Shaping a minibinder for a bacterial PH domain

The starting design is an 88-residue minibinder that lays two helices against a pleckstrin homology (PH) domain-containing protein from Pseudonocardiaceae. The helices and their connecting loop cover two target loops and the strands beside them.

Target sequence: MPLSAVVRERCRALLPPGTEIRYLFPVTAGSVLSFVQKPFIVVVTAENVIMLECSWLSHDRPKAVHWTYRRGIRLGPVDTTLDPTFTIEGTPFQTWDEYVPVIAAADAEVRDADFGPPDPLPDL

Starting binder: SSGKTLEELLAIARKAIEDAEYAARRVAEMREDGEDMTEEREREVRTTKLQILRMMIRTARDLEPLDPAAAAYVRRKEREYRRRFFPN

The binder's first helix runs from target Leu33 toward Glu53 and Lys63, the second rests on target Phe35, and both meet target Trp56. All structures and binding outcomes here are computer predictions, not measurements. Each design is built on, and compared with, the best one so far, called the template.

The first design changes Arg26 to Tyr in the first helix, and the predicted outcome is a loss of binding. The arginine lies against target Trp56 and forms a salt bridge with Glu53. With tyrosine the binder cannot be placed reliably, so its contacts are unknown, though a rigid ring may fit poorly here.

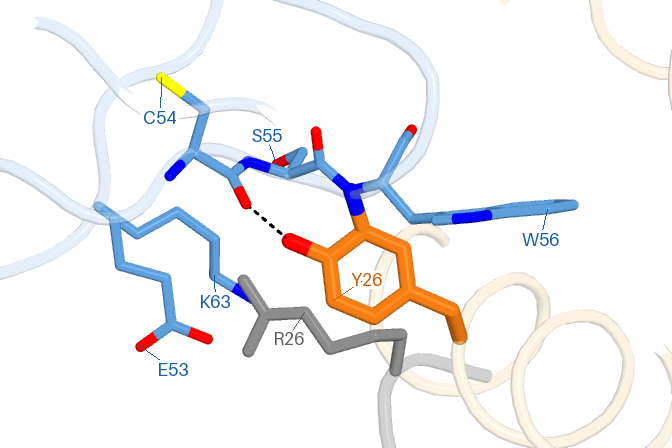
Arg26 to Tyr near target Glu53, Trp56 and Lys63, with the old side chain gray, the new one orange and target residues blue. Only one of the repeated predictions is pictured each time, with dashes for its possible hydrogen bonds; the text follows the consensus of the predictions, so the two can differ.

The binder is next altered by Arg26 to Glu, and its predicted grip tightens greatly. Glutamate still touches target Trp56, and adds a hydrogen bond to its backbone and a salt bridge to target Lys63. Nearby, Lys63 exchanges binder Asp33 and Glu35 for Glu29, while Glu35 pairs with target Arg61. These gains seem to outweigh the like charge of target Glu53 close by. This becomes the template.

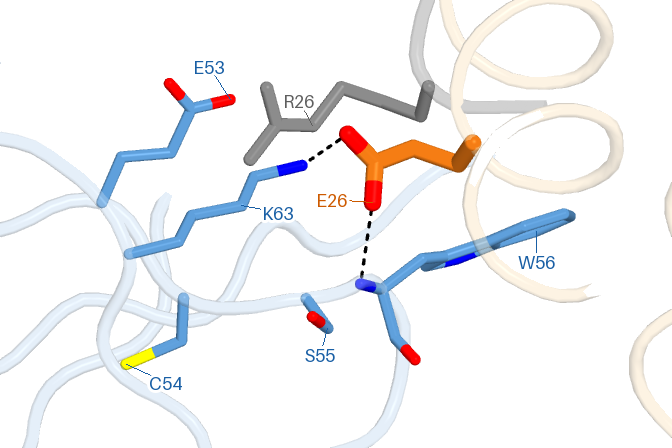
Arg26 to Glu beside target Glu53, Trp56 and Lys63.

With Gln51 to Trp in the second helix, binding is expected to be about the same. Both side chains lean on target Phe35, and the larger ring finds no new partner. Gln51 stays.

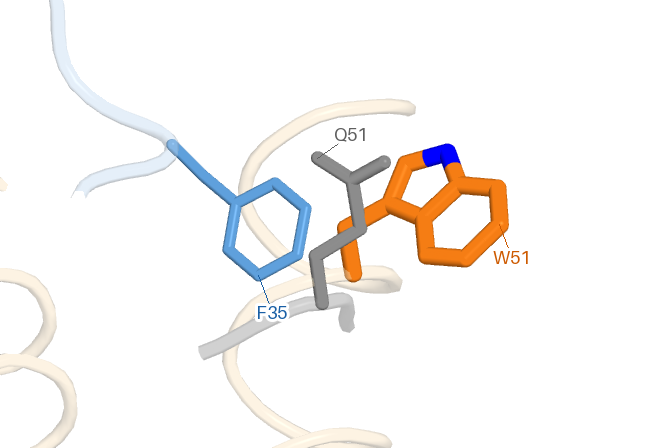
Gln51 to Trp beside target Phe35.

The computed outcome of Arg41 to Val is little change. Early in the second helix, arginine hydrogen-bonds to the backbone of target Trp56 and touches Leu57, whereas valine only grazes Leu57. That bond appears dispensable, but the template is unchanged.

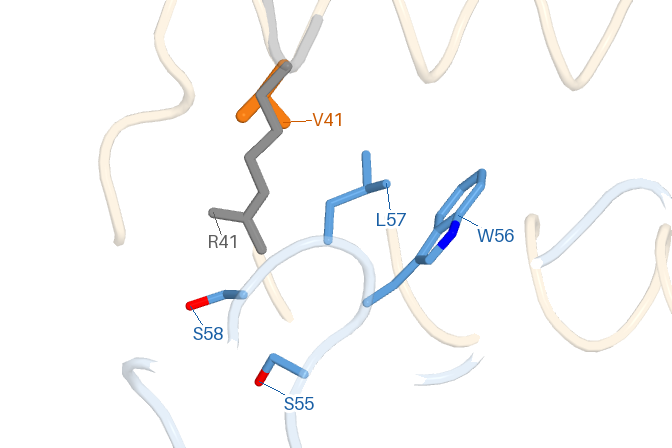
Arg41 to Val near target Trp56, Leu57 and Ser58.

Combining Asp19 to Arg, Tyr22 to Met, Glu29 to Trp and Thr48 to Glu loosens the modelled grip sharply. In the template, Asp19 hydrogen-bonds to target Ser34 and the Phe35 backbone, Tyr22 sits against Val36, Lys38 and Trp56, Glu29 pairs with Lys63, and Thr48 touches Phe35 and Trp56. No dependable arrangement emerges for the new design, and no single mutation can be blamed.

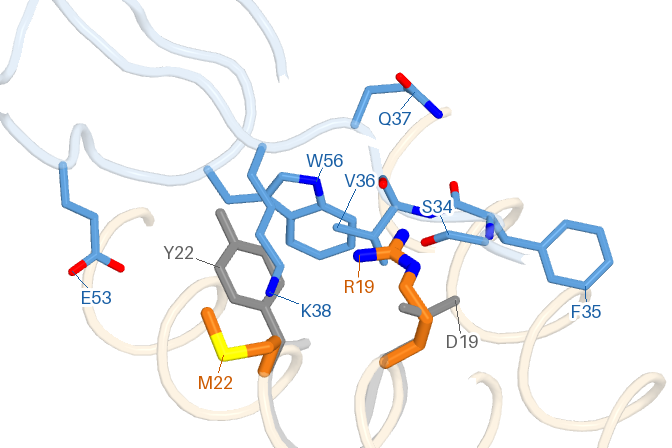
Tyr22 to Met and Asp19 to Arg, laid onto the template's pose, near target Ser34, Phe35, Val36 and Trp56.

Under Arg25 to Leu, interaction is predicted to be strongly disfavoured. This first-helix arginine forms a salt bridge with target Glu53, which leucine cannot do, and the binder's placement becomes uncertain. The positive charge may matter especially with binder Glu26 so near Glu53.

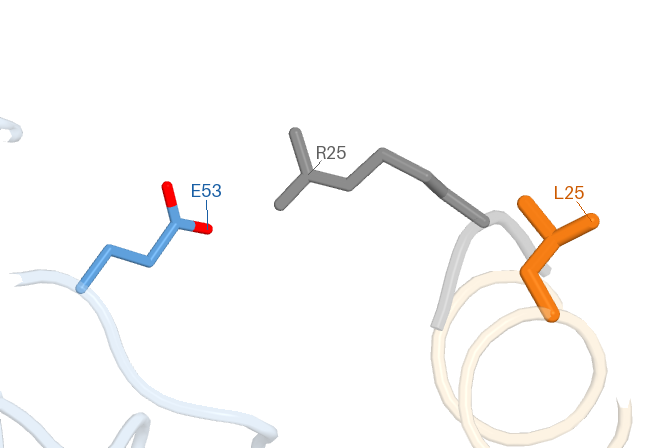
Arg25 to Leu beside target Glu53.

The result of Ile52 to Tyr is a large predicted loss. Isoleucine presses on target Phe35 from the second helix. The tyrosine design has no trustworthy docking position, perhaps because its longer, polar-tipped side chain crowds that spot.

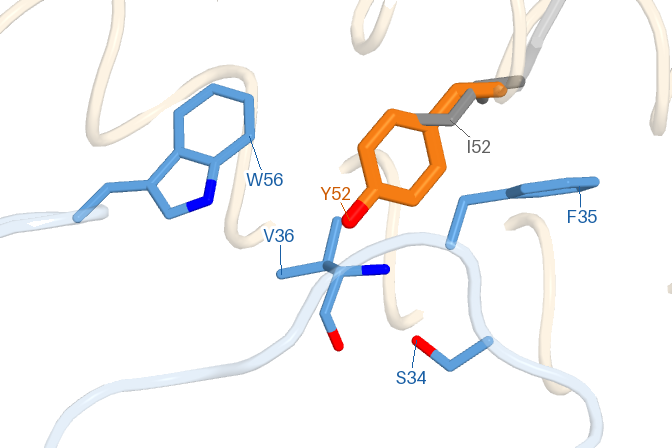
Ile52 to Tyr, laid onto the template's pose, near target Phe35, Val36 and Trp56.

Altering the first helix by Ala23 to Met and Glu29 to Trp loosens the computed grip. Methionine keeps alanine's contact with target Trp56 and also reaches Val36, while tryptophan merely rests on target Lys63 where glutamate forms a salt bridge. Binder Arg41 also leaves target Leu57. The lost charge pair is a plausible cause, though neither mutation is tested alone.

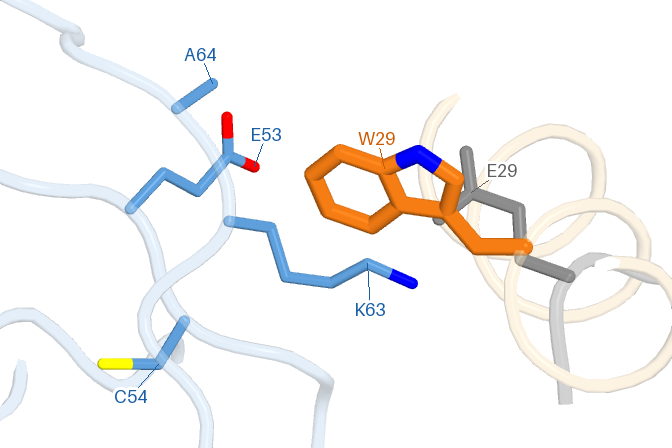
Glu29 to Trp near target Glu53 and Lys63.

With Tyr22 to Ile, binding is expected to be much weaker. The tyrosine ring spans target Val36, Lys38 and Trp56 from the first helix. A shorter, branched side chain probably cannot cover that surface, and the design finds no convincing position on the target.

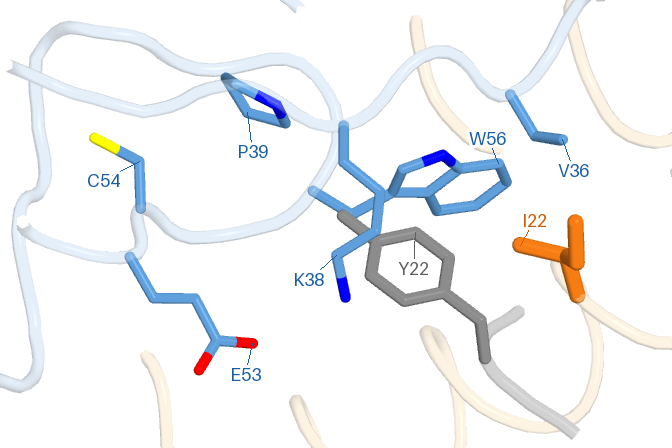
Tyr22 to Ile among target Val36, Lys38 and Trp56.

The predicted outcome of Val45 to Ile is an improvement. This second-helix valine touches target Trp56, and isoleucine, one carbon larger, reaches Leu57 as well. It likely fills the hydrophobic patch more completely, and it joins the template.

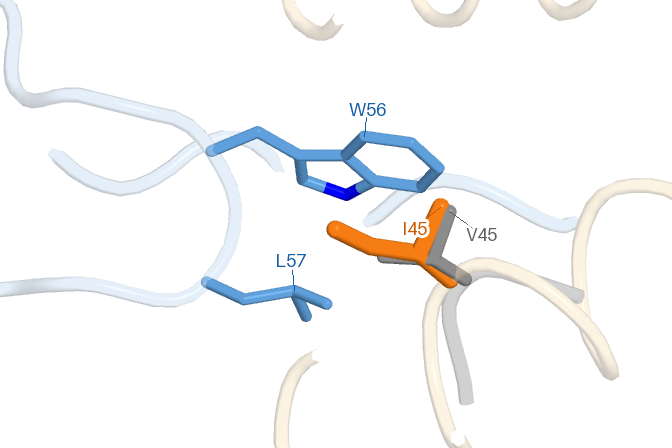
Val45 to Ile beside target Trp56 and Leu57.

The binder is then altered by Tyr22 to Phe and Glu35 to Lys, and its modelled grip is greatly loosened. Phenylalanine keeps tyrosine's target neighbours. In the connecting loop, however, lysine gives up glutamate's hydrogen bond to target Ser55 and salt bridge to Arg61, and binder Arg41 loses hold of target Trp56 and Leu57. Charge reversal near Arg61 looks the likelier cause, although the missing hydroxyl may contribute.

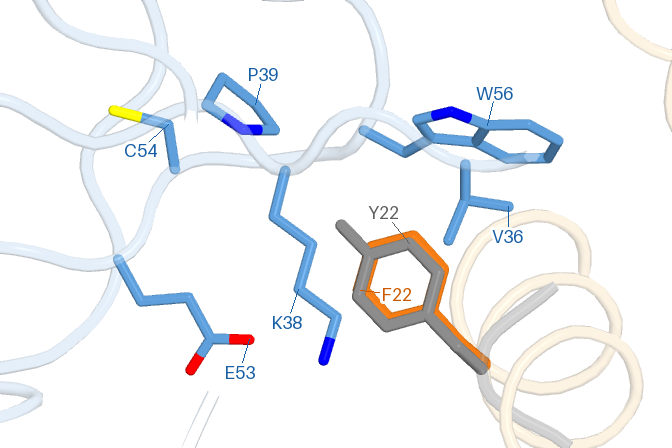
Tyr22 to Phe among target Val36, Lys38 and Trp56.

Under Lys15 to Tyr and Glu44 to Leu, predicted binding is essentially unaffected. Position 15, in the first helix, keeps target Leu33 and trades Ser34 for Ser31. In the second helix, leucine only brushes target Leu57, which glutamate lies against. Neither mutation is kept.

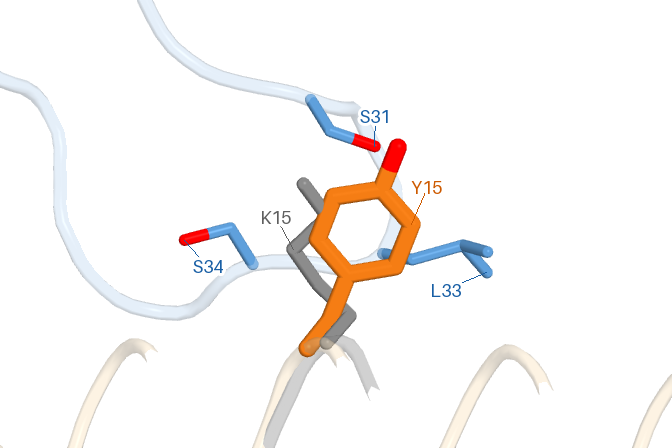
Lys15 to Tyr near target Ser31, Leu33 and Ser34.

The result of Lys15 to Gln with Met55 to Ser is a gain in computed binding. Glutamine retains the contacts with target Leu33 and Ser34 and adds a hydrogen bond to Ser31. The new binder serine, like methionine, touches target Phe35. The added bond may explain the gain, but the mutations come together, and both enter the template.

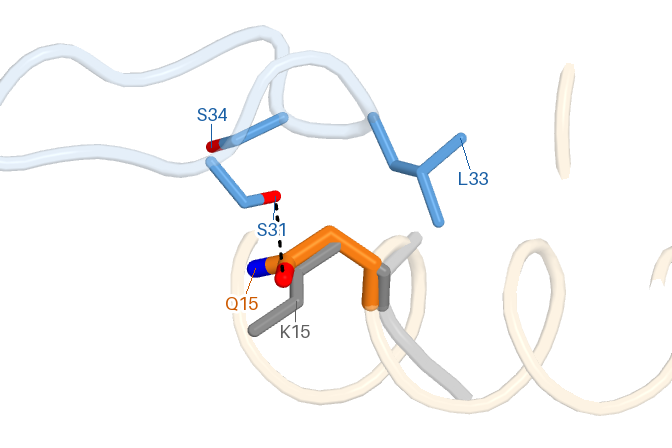
Lys15 to Gln near target Ser31, Leu33 and Ser34.

Changing Glu26 to Ser and Arg41 to Lys keeps the predicted grip about as it is. Serine still touches target Trp56 but loses the backbone bond and the Lys63 salt bridge, while removing the like charge near Glu53. Lysine stays on target Leu57 and hydrogen-bonds to Ser58 instead of Trp56. Gains and losses may cancel, and the template stands.

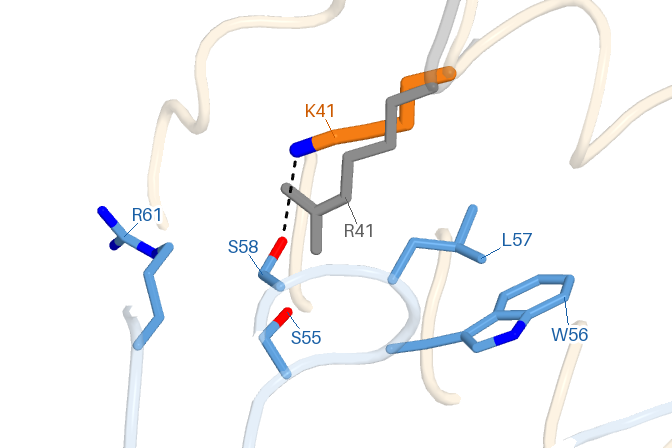
Arg41 to Lys near target Trp56, Leu57 and Ser58.

With Ala23 to Val, Glu26 to Gln, Arg41 to Lys and Glu44 to Thr, interaction is predicted to be favoured. Glutamine keeps the bond to the target Trp56 backbone and, though it gives up the Lys63 salt bridge, turns the like-charge encounter with Glu53 into a hydrogen bond. Valine offers target Trp56 more bulk, lysine again bonds to Ser58, and threonine stays on Leu57.

Elsewhere, binder Met30 and Glu35 gain target Leu57 and Ser58 respectively, while binder Asp19 and Thr48 lose target Val36 and Phe35. The neutral amide is an appealing explanation, but its effect is not isolated. All four mutations are carried forward.

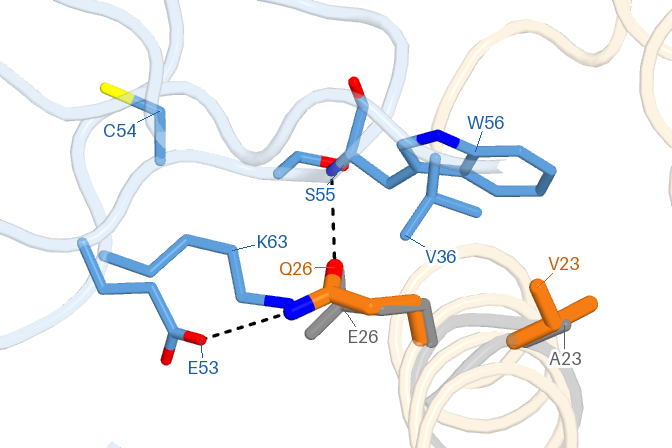
Glu26 to Gln and Ala23 to Val near target Val36, Glu53, Trp56 and Lys63.

The outcome of Asp19 to Glu, Tyr22 to Phe, Ile45 to His and Ser55 to Ala in the binder is a large predicted loss. Glutamate gains a bond to the target Val36 backbone but loses the one to Ser34, and histidine keeps target Trp56 but not Leu57. Phenylalanine and alanine retain their predecessors' partners. Binder Gln15, Gln26 and Met30 also lose links to target Ser34, Glu53 and Leu57 respectively, suggesting a wider disturbance that cannot be pinned on one mutation.

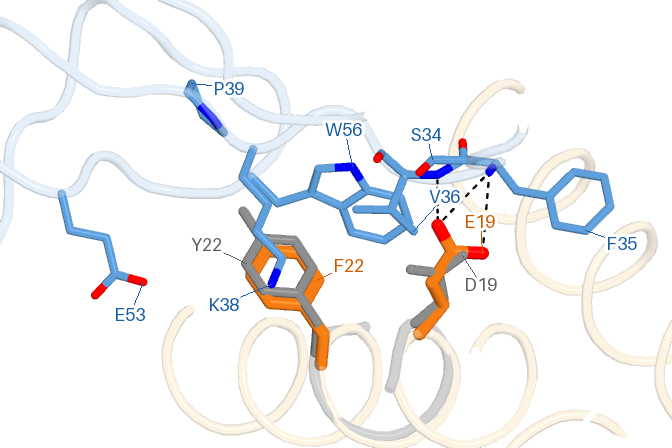
Tyr22 to Phe and Asp19 to Glu near target Ser34, Phe35, Val36 and Trp56.

The best design therefore carries Lys15 to Gln, Ala23 to Val, Arg26 to Gln, Arg41 to Lys, Glu44 to Thr, Val45 to Ile and Met55 to Ser. It is predicted to bind far better than the start, with a confidently modelled interface.

Final binder: SSGKTLEELLAIARQAIEDAEYVARQVAEMREDGEDMTEEKERTIRTTKLQILRSMIRTARDLEPLDPAAAAYVRRKEREYRRRFFPN

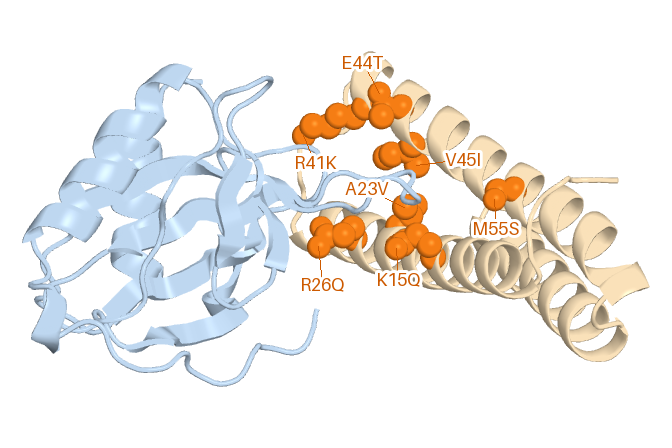
The final complex, with the target pale blue, the binder pale orange and side chains that differ from the start as orange spheres.

The predictions favour a binder that covers the target's hydrophobic loop residues with well-sized side chains: Tyr22, Val23 and Thr48 on target Trp56, Met30 and Ile45 across Trp56 and Leu57, and Ile52 on Phe35. Around that core they favour matched polar partners. Binder Gln15 and Asp19 hydrogen-bond to target Ser31 and Ser34, Arg25 and Gln26 engage target Glu53, and the acidic Glu29 and Glu35 face target Lys63 and Arg61.

Binder positions 41, 44 and 51 appear tolerant. The predictions argue against tyrosine at 26 or 52, isoleucine at 22 and leucine in place of Arg25. Less certainly, since these changes only come in combinations, they also discourage altering Asp19, removing the Tyr22 hydroxyl or giving up the negative charges at 29 and 35.